Reshaping an antibody interface against a Moraxella protein

The starting design is an antibody Fv whose loops sit across helices and adjoining loops of its target, a DUF2789 domain-containing protein from Moraxella. All structures here are predicted, and every effect on binding is computed from their interfaces rather than measured.

Target: MLGDVEYTINELFAQLGLDDSDEAIEQFIKTHQLPGDVMLNQADFWNEKQKAFLNEEWRRDAVWSLVIDDLNERLHKEAM

Starting design: VH: QITLKESGPTLVKPTQTLTLTCTVSGFSLTDYMVHWIRQPPGKALEWLGVIRLADRKFYNAAFMSRLTITKDNSKNQVVLTMNNMDPVDTATYYCARGEPDDPNIVYWGQGTLVTVSS VL: DIQMTQSPSSLSASVGDRVTITCKASQDVVKYVAWYQQKPGKAPKLLIYDASNRLTGVPDRFSGSGYGTDFTFTISSLQPEDIATYFCQQNINQRYTFGQGTKLEIK

Predicted complex (target, then binder):
């Protein structure tokens, strides 16, 4: 068991160099919804450094993978 | 030694549900993801899906409506269920391990041929 | 989903020849392409990952290159034991796809 410390979406946004406040994260998710056929790491709104981080951490099923999975789901919540 | 072995029926009738079990040894399902891949005789490999850590799943879009992958970490088993089988689903079915440091597929089971016919 | 289109579908070459197989992705996959060798009746064997990295134990006559959408797999000097079907595969996201395969024969 990892104890009481887990990787959070706020920490993910900080790693991506984005405003990591709860309000900024909710606004980002609201304004960056993806089509069902576009996976999170293929979105065109990431810069090259952000894409590289997401590609490596999501593919490897590393410590970030659960948080990235959650973000991917939340970026598709308005899918029809 | 790392091994994966597919088991289940070798003959299934059209419309029936296929259930295949992948039994793993030499590693823990809490630490590695497992893929299912199939190959119709003489044809290309088709990736079917993956079950990741924390039971997150991704499926090939062509099979999503009838495909389920589950696992039981304590039994070292990953289970593929595919509904409404059709003769075109005749194939060799493989389970394979996704690597944690390099998510490519290095360890494959031997495969099991499933024939779908009346 | 990302389609991987492989060329040619089959080819025949002599021992010692340089063999080239190409794979085109329908979307940018950066470097995340793998190449597999499959001999009849066997499971596929990984040779090349991340476009150009040989897996440990793979002979150096096998190589890969490419970035983005266009990828190349090369056997620098064909050997008799290289008779197989070769597949490219993208793994940039959680939904992998394979190319349709290239059947390589010695002649």
């Amino acid at each position: 068991m990892l104890g009481d410390v887990e990787y959070t979406i706020n920490e993910l946004f900080a790693q991506l160099g984005l405003d990591d406040s709860d309000e900024a994260i909710e606004q980002f998710i609201k304004t960056h919804q993806l089509p069902g056929d576009v996976m999170l790491n293929q979105a065109d709104f990431w810069n090259e450094k952000q894409k590289a981080f997401l590609n490596e951490e999501w593919r490897r099923d590393a410590v970030w993978s659960l948080v990235i999975d959650d973000l991917n789901e939340r970026l598709h919540k308005e899918a029809m | 030694q790392i091994t994966l072995k597919e088991s289940g029926p070798t003959l299934v009738k059209p419309t029936q549900t296929l259930t295949l079990t992948c039994t793993v040894s030499g590693f823990s399902l809490t630490d590695y993801m497992v893929h299912w891949i199939r190959q119709p005789p003489g044809k290309a490999l088709e990736w079917l899906g993956v079950i990741r850590l924390a039971d997150r799943k991704f499926y090939n879009a062509a099979f999503m409506s009838r495909l389920t992958i589950t696992k039981d970490n304590s039994k070292n088993q990953v289970v593929l269920t595919m509904n409404n089988m059709d003769p075109v689903d005749t194939a060799t079915y493989y389970c394979a391990r996704g690597e944690p440091d390099d998510p490519n597929i290095v360890y494959w089971g031997q495969g099991t041929l499933v024939t779908v016919s009346s | 989903d990302i389609q991987m289109t492989q060329s040619p579908s089959s080819l025949s070459a002599s021992v010692g020849d340089r063999v080239t197989i190409t794979c085109k992705a329908s979307q940018d996959v950066v470097k995340y392409v793998a190449w597999y060798q499959q001999k009849p009746g066997k499971a596929p064997k990984l040779l090349i990952y991340d476009a150009s990295n040989r897996l440990t134990g793979v002979p150096d006559r096998f190589s890969g290159s490419g970035y983005g959408t266009d990828f190349t797999f090369t056997i620098s000097s064909l050997q008799p034991e290289d008779i197989a079907t070769y597949f490219c595969q993208q793994n940039i996201n959680q939904r992998y796809t394979f190319g349709q395969g290239t059947k390589l024969e010695i002649k």

Numbering runs sequentially along each chain, without an antibody scheme. Binder residues are marked VH or VL, and all others belong to the target. In CDR-H2, VH Arg52 forms salt bridges with target Asp61 and Asp69, VH Arg56 pairs with Asp69 and Glu73, and VH Phe58 rests against Met39 and Trp58. CDR-H3 lies beside target Arg59 and Arg60. VL Asp50 pairs with Arg59, while CDR-L3 reaches across Met39, Asn41, Trp58 and Arg59. Each variant is built on, and compared with, the best design so far: the incumbent.

What happens if we enlarge VH Ala54 to Tyr, in CDR-H2?

Prediction: Computed binding is about the same. The ring lies against target Leu66 as the methyl group did, and its extra bulk finds no new partner. Alanine stays.

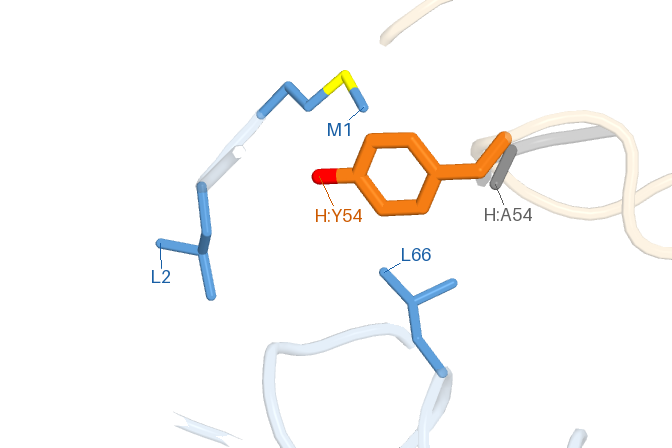
VH Ala54 to Tyr beside target Met1, Leu2 and Leu66, with the old side chain gray, the new one orange and target residues blue. The close-ups each come from a single predicted structure, whose polar contacts are dashed; the description keeps to bonds found in a majority of the models.

How does VL Asn93 to Val, in CDR-L3, fare?

Prediction: The variant is a poorer predicted binder and is dropped. Asparagine leans on target Met39, which might seem a good partner for valine. But valine cannot be placed reliably, so the contacts leave the loss unexplained.

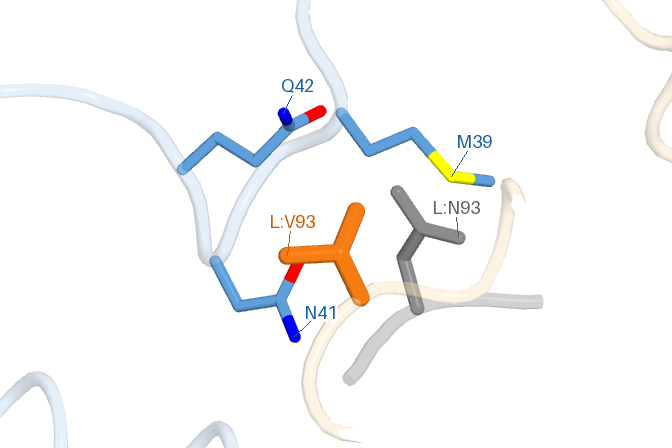
VL Asn93 to Val near target Met39, Asn41 and Gln42.

In the same loop, what if we shorten VL Asn91 to Ser?

Prediction: The calculation has no real preference. Serine, also small and polar, keeps the backbone and side-chain hydrogen bonds to target Arg59. Contacts appear elsewhere, including VH Pro100 against Asp61, without clear benefit, and asparagine remains.

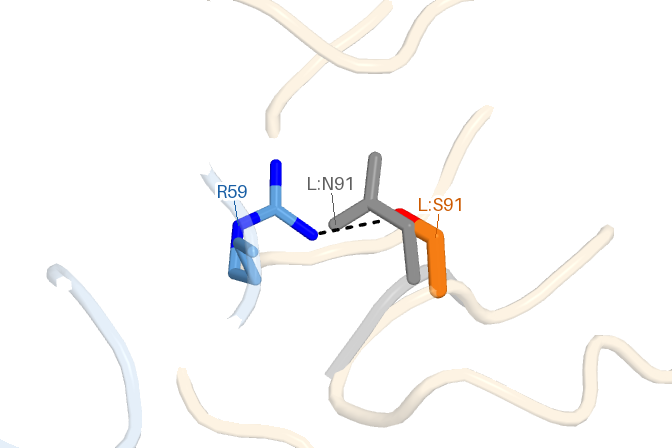
VL Asn91 to Ser beside target Arg59.

And if we lengthen VL Asn91 to Gln?

Prediction: Expected binding hardly moves, so the incumbent stands. The longer amide only grazes target Arg59, which suggests that the hydrogen bonds from this position are dispensable.

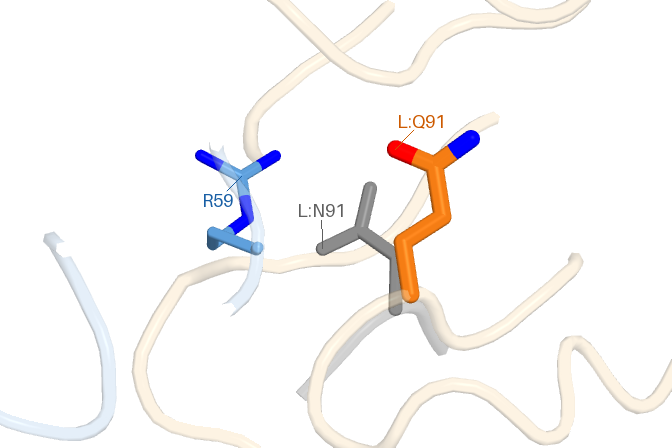
VL Asn91 to Gln beside target Arg59.

What comes of combining VH Phe58 to Gly with VL Asn93 to Glu?

Prediction: The pair is strongly disfavored by the calculation and is discarded. Glycine removes the ring covering target Met39 and Trp58, while glutamate puts a charge where asparagine met the nonpolar Met39. Neither new residue has a dependable modelled position, and either substitution could be responsible.

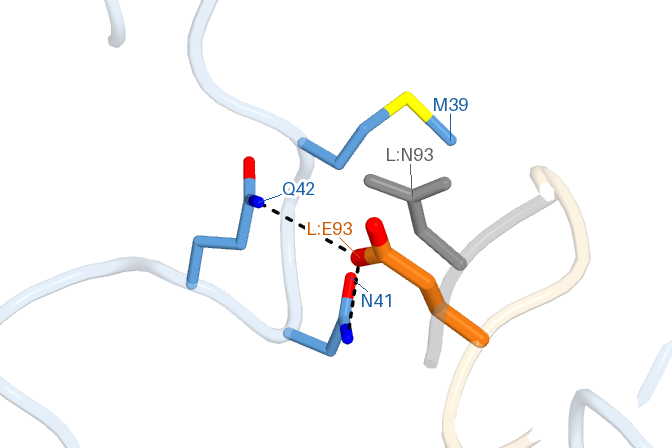
VL Asn93 to Glu near target Met39, Asn41 and Gln42.

What about VH Phe58 to Tyr?

Prediction: This is a better predicted binder. The ring still covers target Met39 and Trp58, and tyrosine now also touches Asp69 and hydrogen-bonds to it. The added hydroxyl probably helps by reaching a carboxylate at the edge of a nonpolar patch. This variant becomes the incumbent.

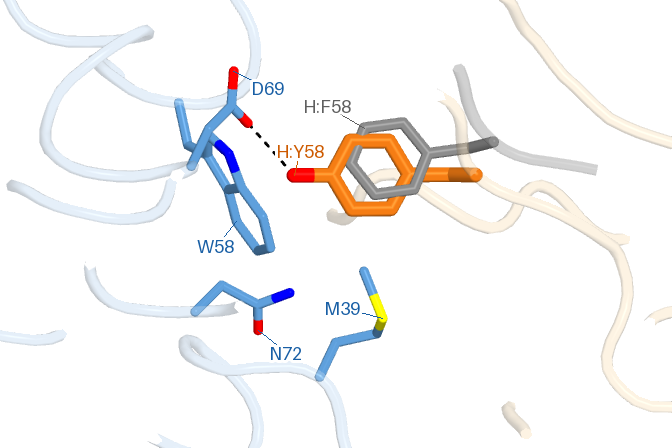
VH Phe58 to Tyr among target Met39, Trp58, Asp69 and Asn72.

Does adding a charge with VL Asn91 to Asp make a difference?

Prediction: Modelled binding stays level, and the substitution is not kept. The backbone hydrogen bond to target Arg59 persists, and the side-chain bond becomes a salt bridge. With VL Asp50 already paired to that arginine, another acid may have little to add.

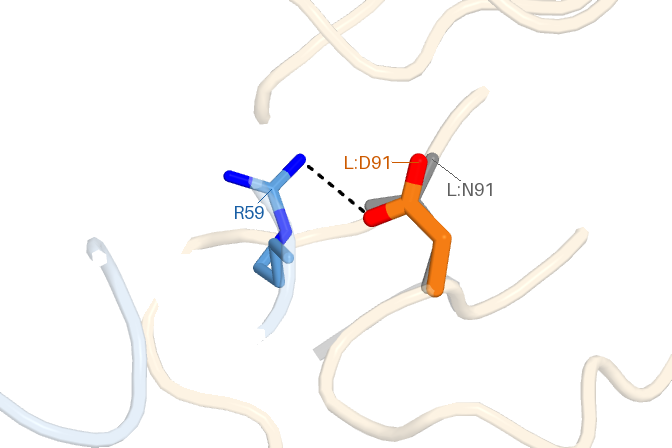
VL Asn91 to Asp beside target Arg59.

Back in CDR-H2, what follows from VH Arg52 to His?

Prediction: The variant is expected to be a far weaker binder. Arginine spans target Asp61 and Asp69 and hydrogen-bonds to the Trp58 backbone. Histidine's placement is uncertain, but being shorter and mostly neutral, it probably cannot sustain that network. Arginine stays.

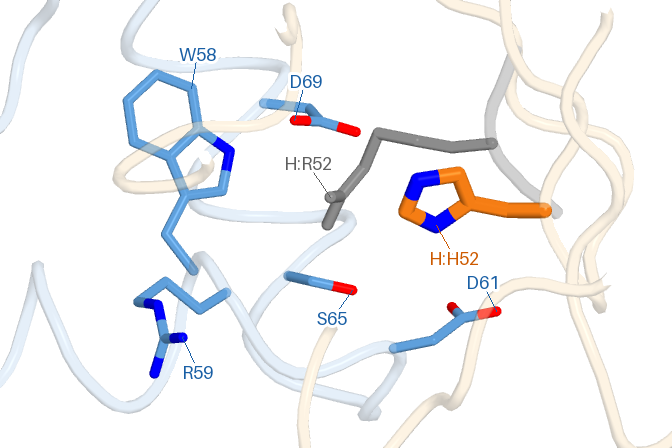
VH Arg52 to His among target Trp58, Arg59, Asp61, Ser65 and Asp69.

With target Asp69 nearby, what would you expect of VH Tyr58 to Arg?

Prediction: It is predicted to diminish binding sharply, so tyrosine is retained. A salt bridge is conceivable, but the model gives arginine no reliable position. A flexible, charged chain is probably a poor replacement for a ring over Met39 and Trp58.

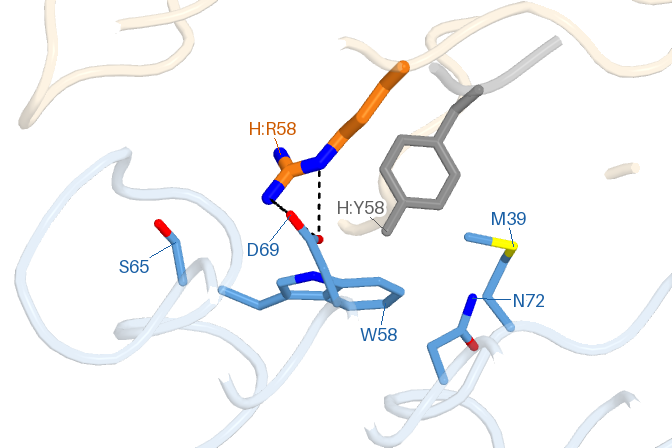
VH Tyr58 to Arg among target Met39, Trp58, Ser65, Asp69 and Asn72.

What if VH Met33 to Arg, in CDR-H1, comes with VH Asp101 to Glu, in CDR-H3?

Prediction: Together they are predicted to boost binding greatly, and both enter the incumbent. Where methionine merely rested on target Asp61, arginine forms a salt bridge and also hydrogen-bonds to the Arg59 backbone. Either acid at VH position 101 only brushes Arg60. Elsewhere, VL Lys31 gains a salt bridge to Glu56, while CDR-H2 gives up some contact with Asp61 and Leu66. Pairing the charge of Asp61 is a plausible explanation, though neither substitution is tested alone.

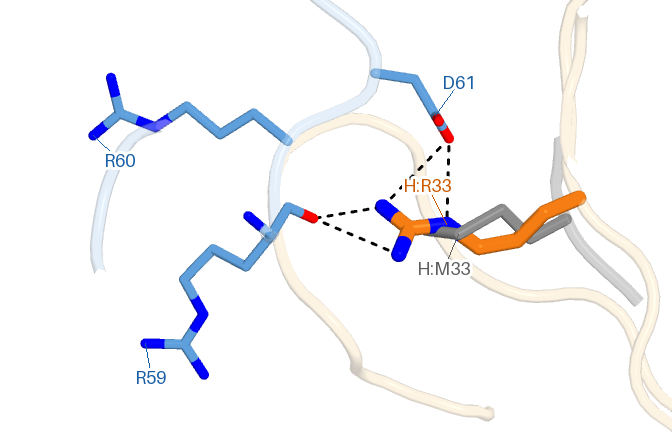
VH Met33 to Arg beside target Arg59, Arg60 and Asp61.

How about VH Arg33 to Phe together with VH Pro100 to Ala?

Prediction: The result is a much poorer predicted binder and is set aside. Phenylalanine touches target Asp61 but offers neither the salt bridge nor the hydrogen bond to Arg59. In CDR-H3, alanine loses proline's backbone hydrogen bond with Asp61. The VL Lys31 bridge to Glu56 also disappears. Lost polar contacts probably matter, but we cannot divide the blame between the substitutions.

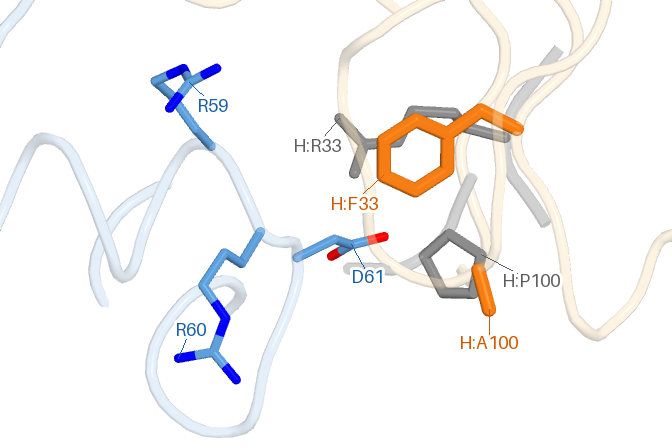
VH Arg33 to Phe and VH Pro100 to Ala beside target Arg59, Arg60 and Asp61.

In CDR-L1, what does VL Tyr32 to Phe do?

Prediction: Expected binding is essentially unchanged. The ring still lies on target Asn55 and Arg59, but its contact with Glu56 goes, hydrogen bond included, as does the VL Lys31 salt bridge. Those links to Glu56 appear to contribute little. The incumbent keeps tyrosine.

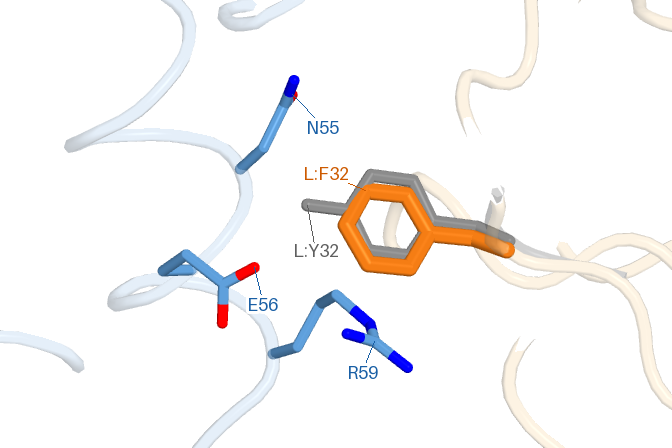
VL Tyr32 to Phe beside target Asn55, Glu56 and Arg59.

Suppose we change VH Asp102 to Ile and VL Lys31 to Asp?

Prediction: The calculation neither favors nor disfavors the pair, and neither is adopted. Isoleucine, like the aspartate it replaces, only skims target Arg59. Reversing the VL charge removes the bridge to Glu56, again suggesting a dispensable contact, although the substitutions could offset each other.

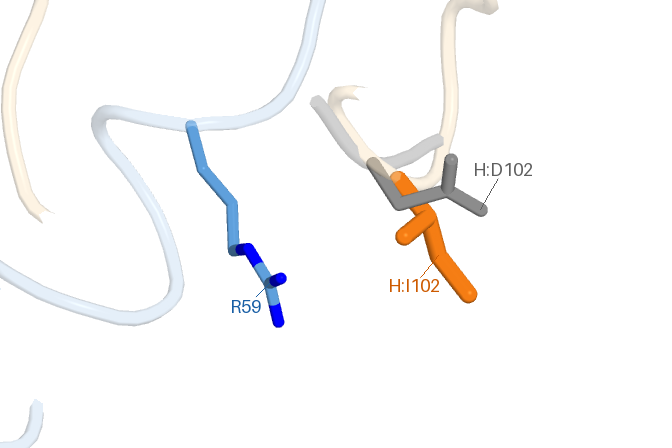
VH Asp102 to Ile beside target Arg59.

Further along CDR-H3, what is the effect of VH Pro103 to Gly?

Prediction: This variant is expected to be a stronger binder and becomes the incumbent. Glycine gives up most of proline's contact with target Arg59, but the neighboring VH Asp102 backbone now hydrogen-bonds to that residue. VH Arg56 also gains a hydrogen bond to the Asp69 backbone. A more flexible loop may settle better, apparently outweighing a new approach between the like charges of VL Lys31 and target Arg59.

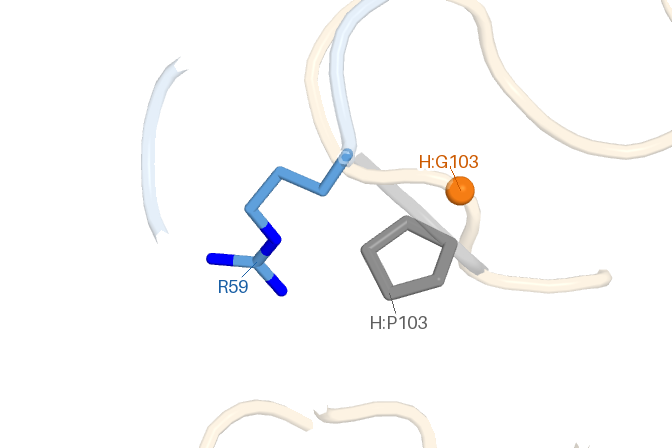
VH Pro103 to Gly beside target Arg59.

What if we return VH Glu101 to Asp and change VL Arg95 to Pro, in CDR-L3?

Prediction: The calculation heavily disfavors this variant, so the incumbent holds. VH Asp101 makes a backbone hydrogen bond to target Arg60, which glutamate scarcely reached. Proline, however, loses arginine's hydrogen bond to the Gly36 backbone and its contact with Met39. VL Asn93 shifts off Met39, and both it and VL Gln27 lose hydrogen bonds to Gln42. A disturbed CDR-L3 seems plausible, but the substitutions are not separated.

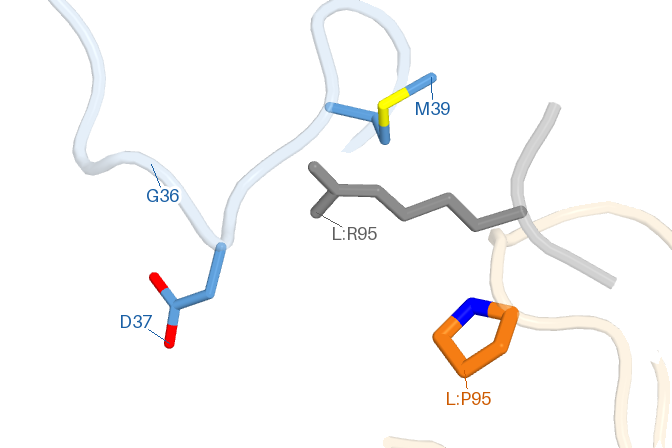
VL Arg95 to Pro near target Gly36, Asp37 and Met39.

How does a branched side chain fare, with VH Tyr58 to Ile?

Prediction: A much weaker binder is expected, and tyrosine stays. Isoleucine keeps no lasting contact with target Met39, Trp58 or Asp69. Nearby, VH Arg56 trades its Glu73 bridge and Asp69 backbone bond for contacts with Asp70 and Leu66. Hydrophobicity alone seems insufficient without the reach and flat face of a ring.

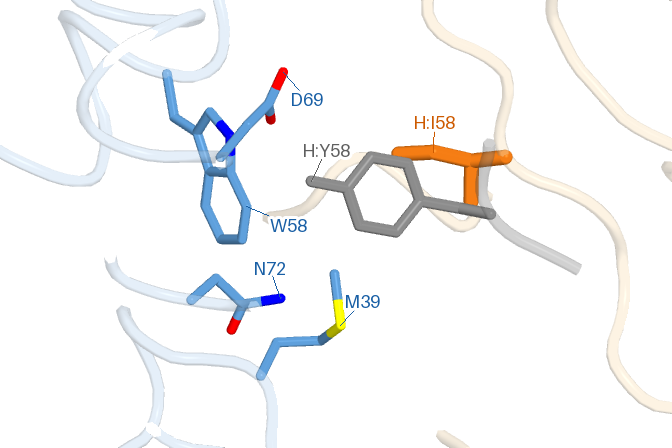
VH Tyr58 to Ile among target Met39, Trp58, Asp69 and Asn72.

The best design overall carries VH Met33 to Arg, VH Phe58 to Tyr, VH Asp101 to Glu and VH Pro103 to Gly, with VL unchanged. It is a far better predicted binder than the start, and its interface is modelled with confidence.

Final design: VH: QITLKESGPTLVKPTQTLTLTCTVSGFSLTDYRVHWIRQPPGKALEWLGVIRLADRKYYNAAFMSRLTITKDNSKNQVVLTMNNMDPVDTATYYCARGEPEDGNIVYWGQGTLVTVSS VL: DIQMTQSPSSLSASVGDRVTITCKASQDVVKYVAWYQQKPGKAPKLLIYDASNRLTGVPDRFSGSGYGTDFTFTISSLQPEDIATYFCQQNINQRYTFGQGTKLEIK

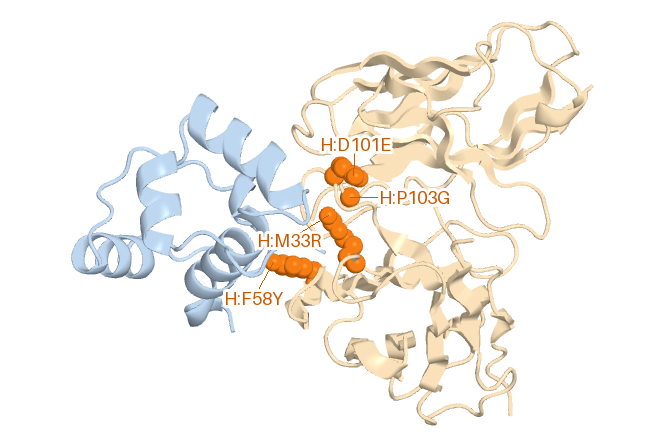
The whole final complex, with the target pale blue, the binder pale orange and side chains that differ from the start as orange spheres.

So what does this target want from a binder? The predictions favor long, positive side chains facing its Asp61 and Asp69: VH Arg52 and, on evidence from paired substitutions only, VH Arg33. Over target Met39 and Trp58 they favor an aromatic ring at VH position 58, preferably tyrosine, whose hydroxyl can reach Asp69. Beside target Arg59 they prefer glycine to proline at VH position 103.

The predictions tolerate the changes tried at VH positions 54 and 102 and VL positions 31, 32 and 91, without rewarding them. They argue against histidine at VH position 52, nonaromatic residues at VH position 58 and valine in place of VL Asn93. Less certainly, since these were changed only in pairs, they favor keeping VH Pro100 beside target Asp61 and VL Arg95 against target Gly36 and Met39.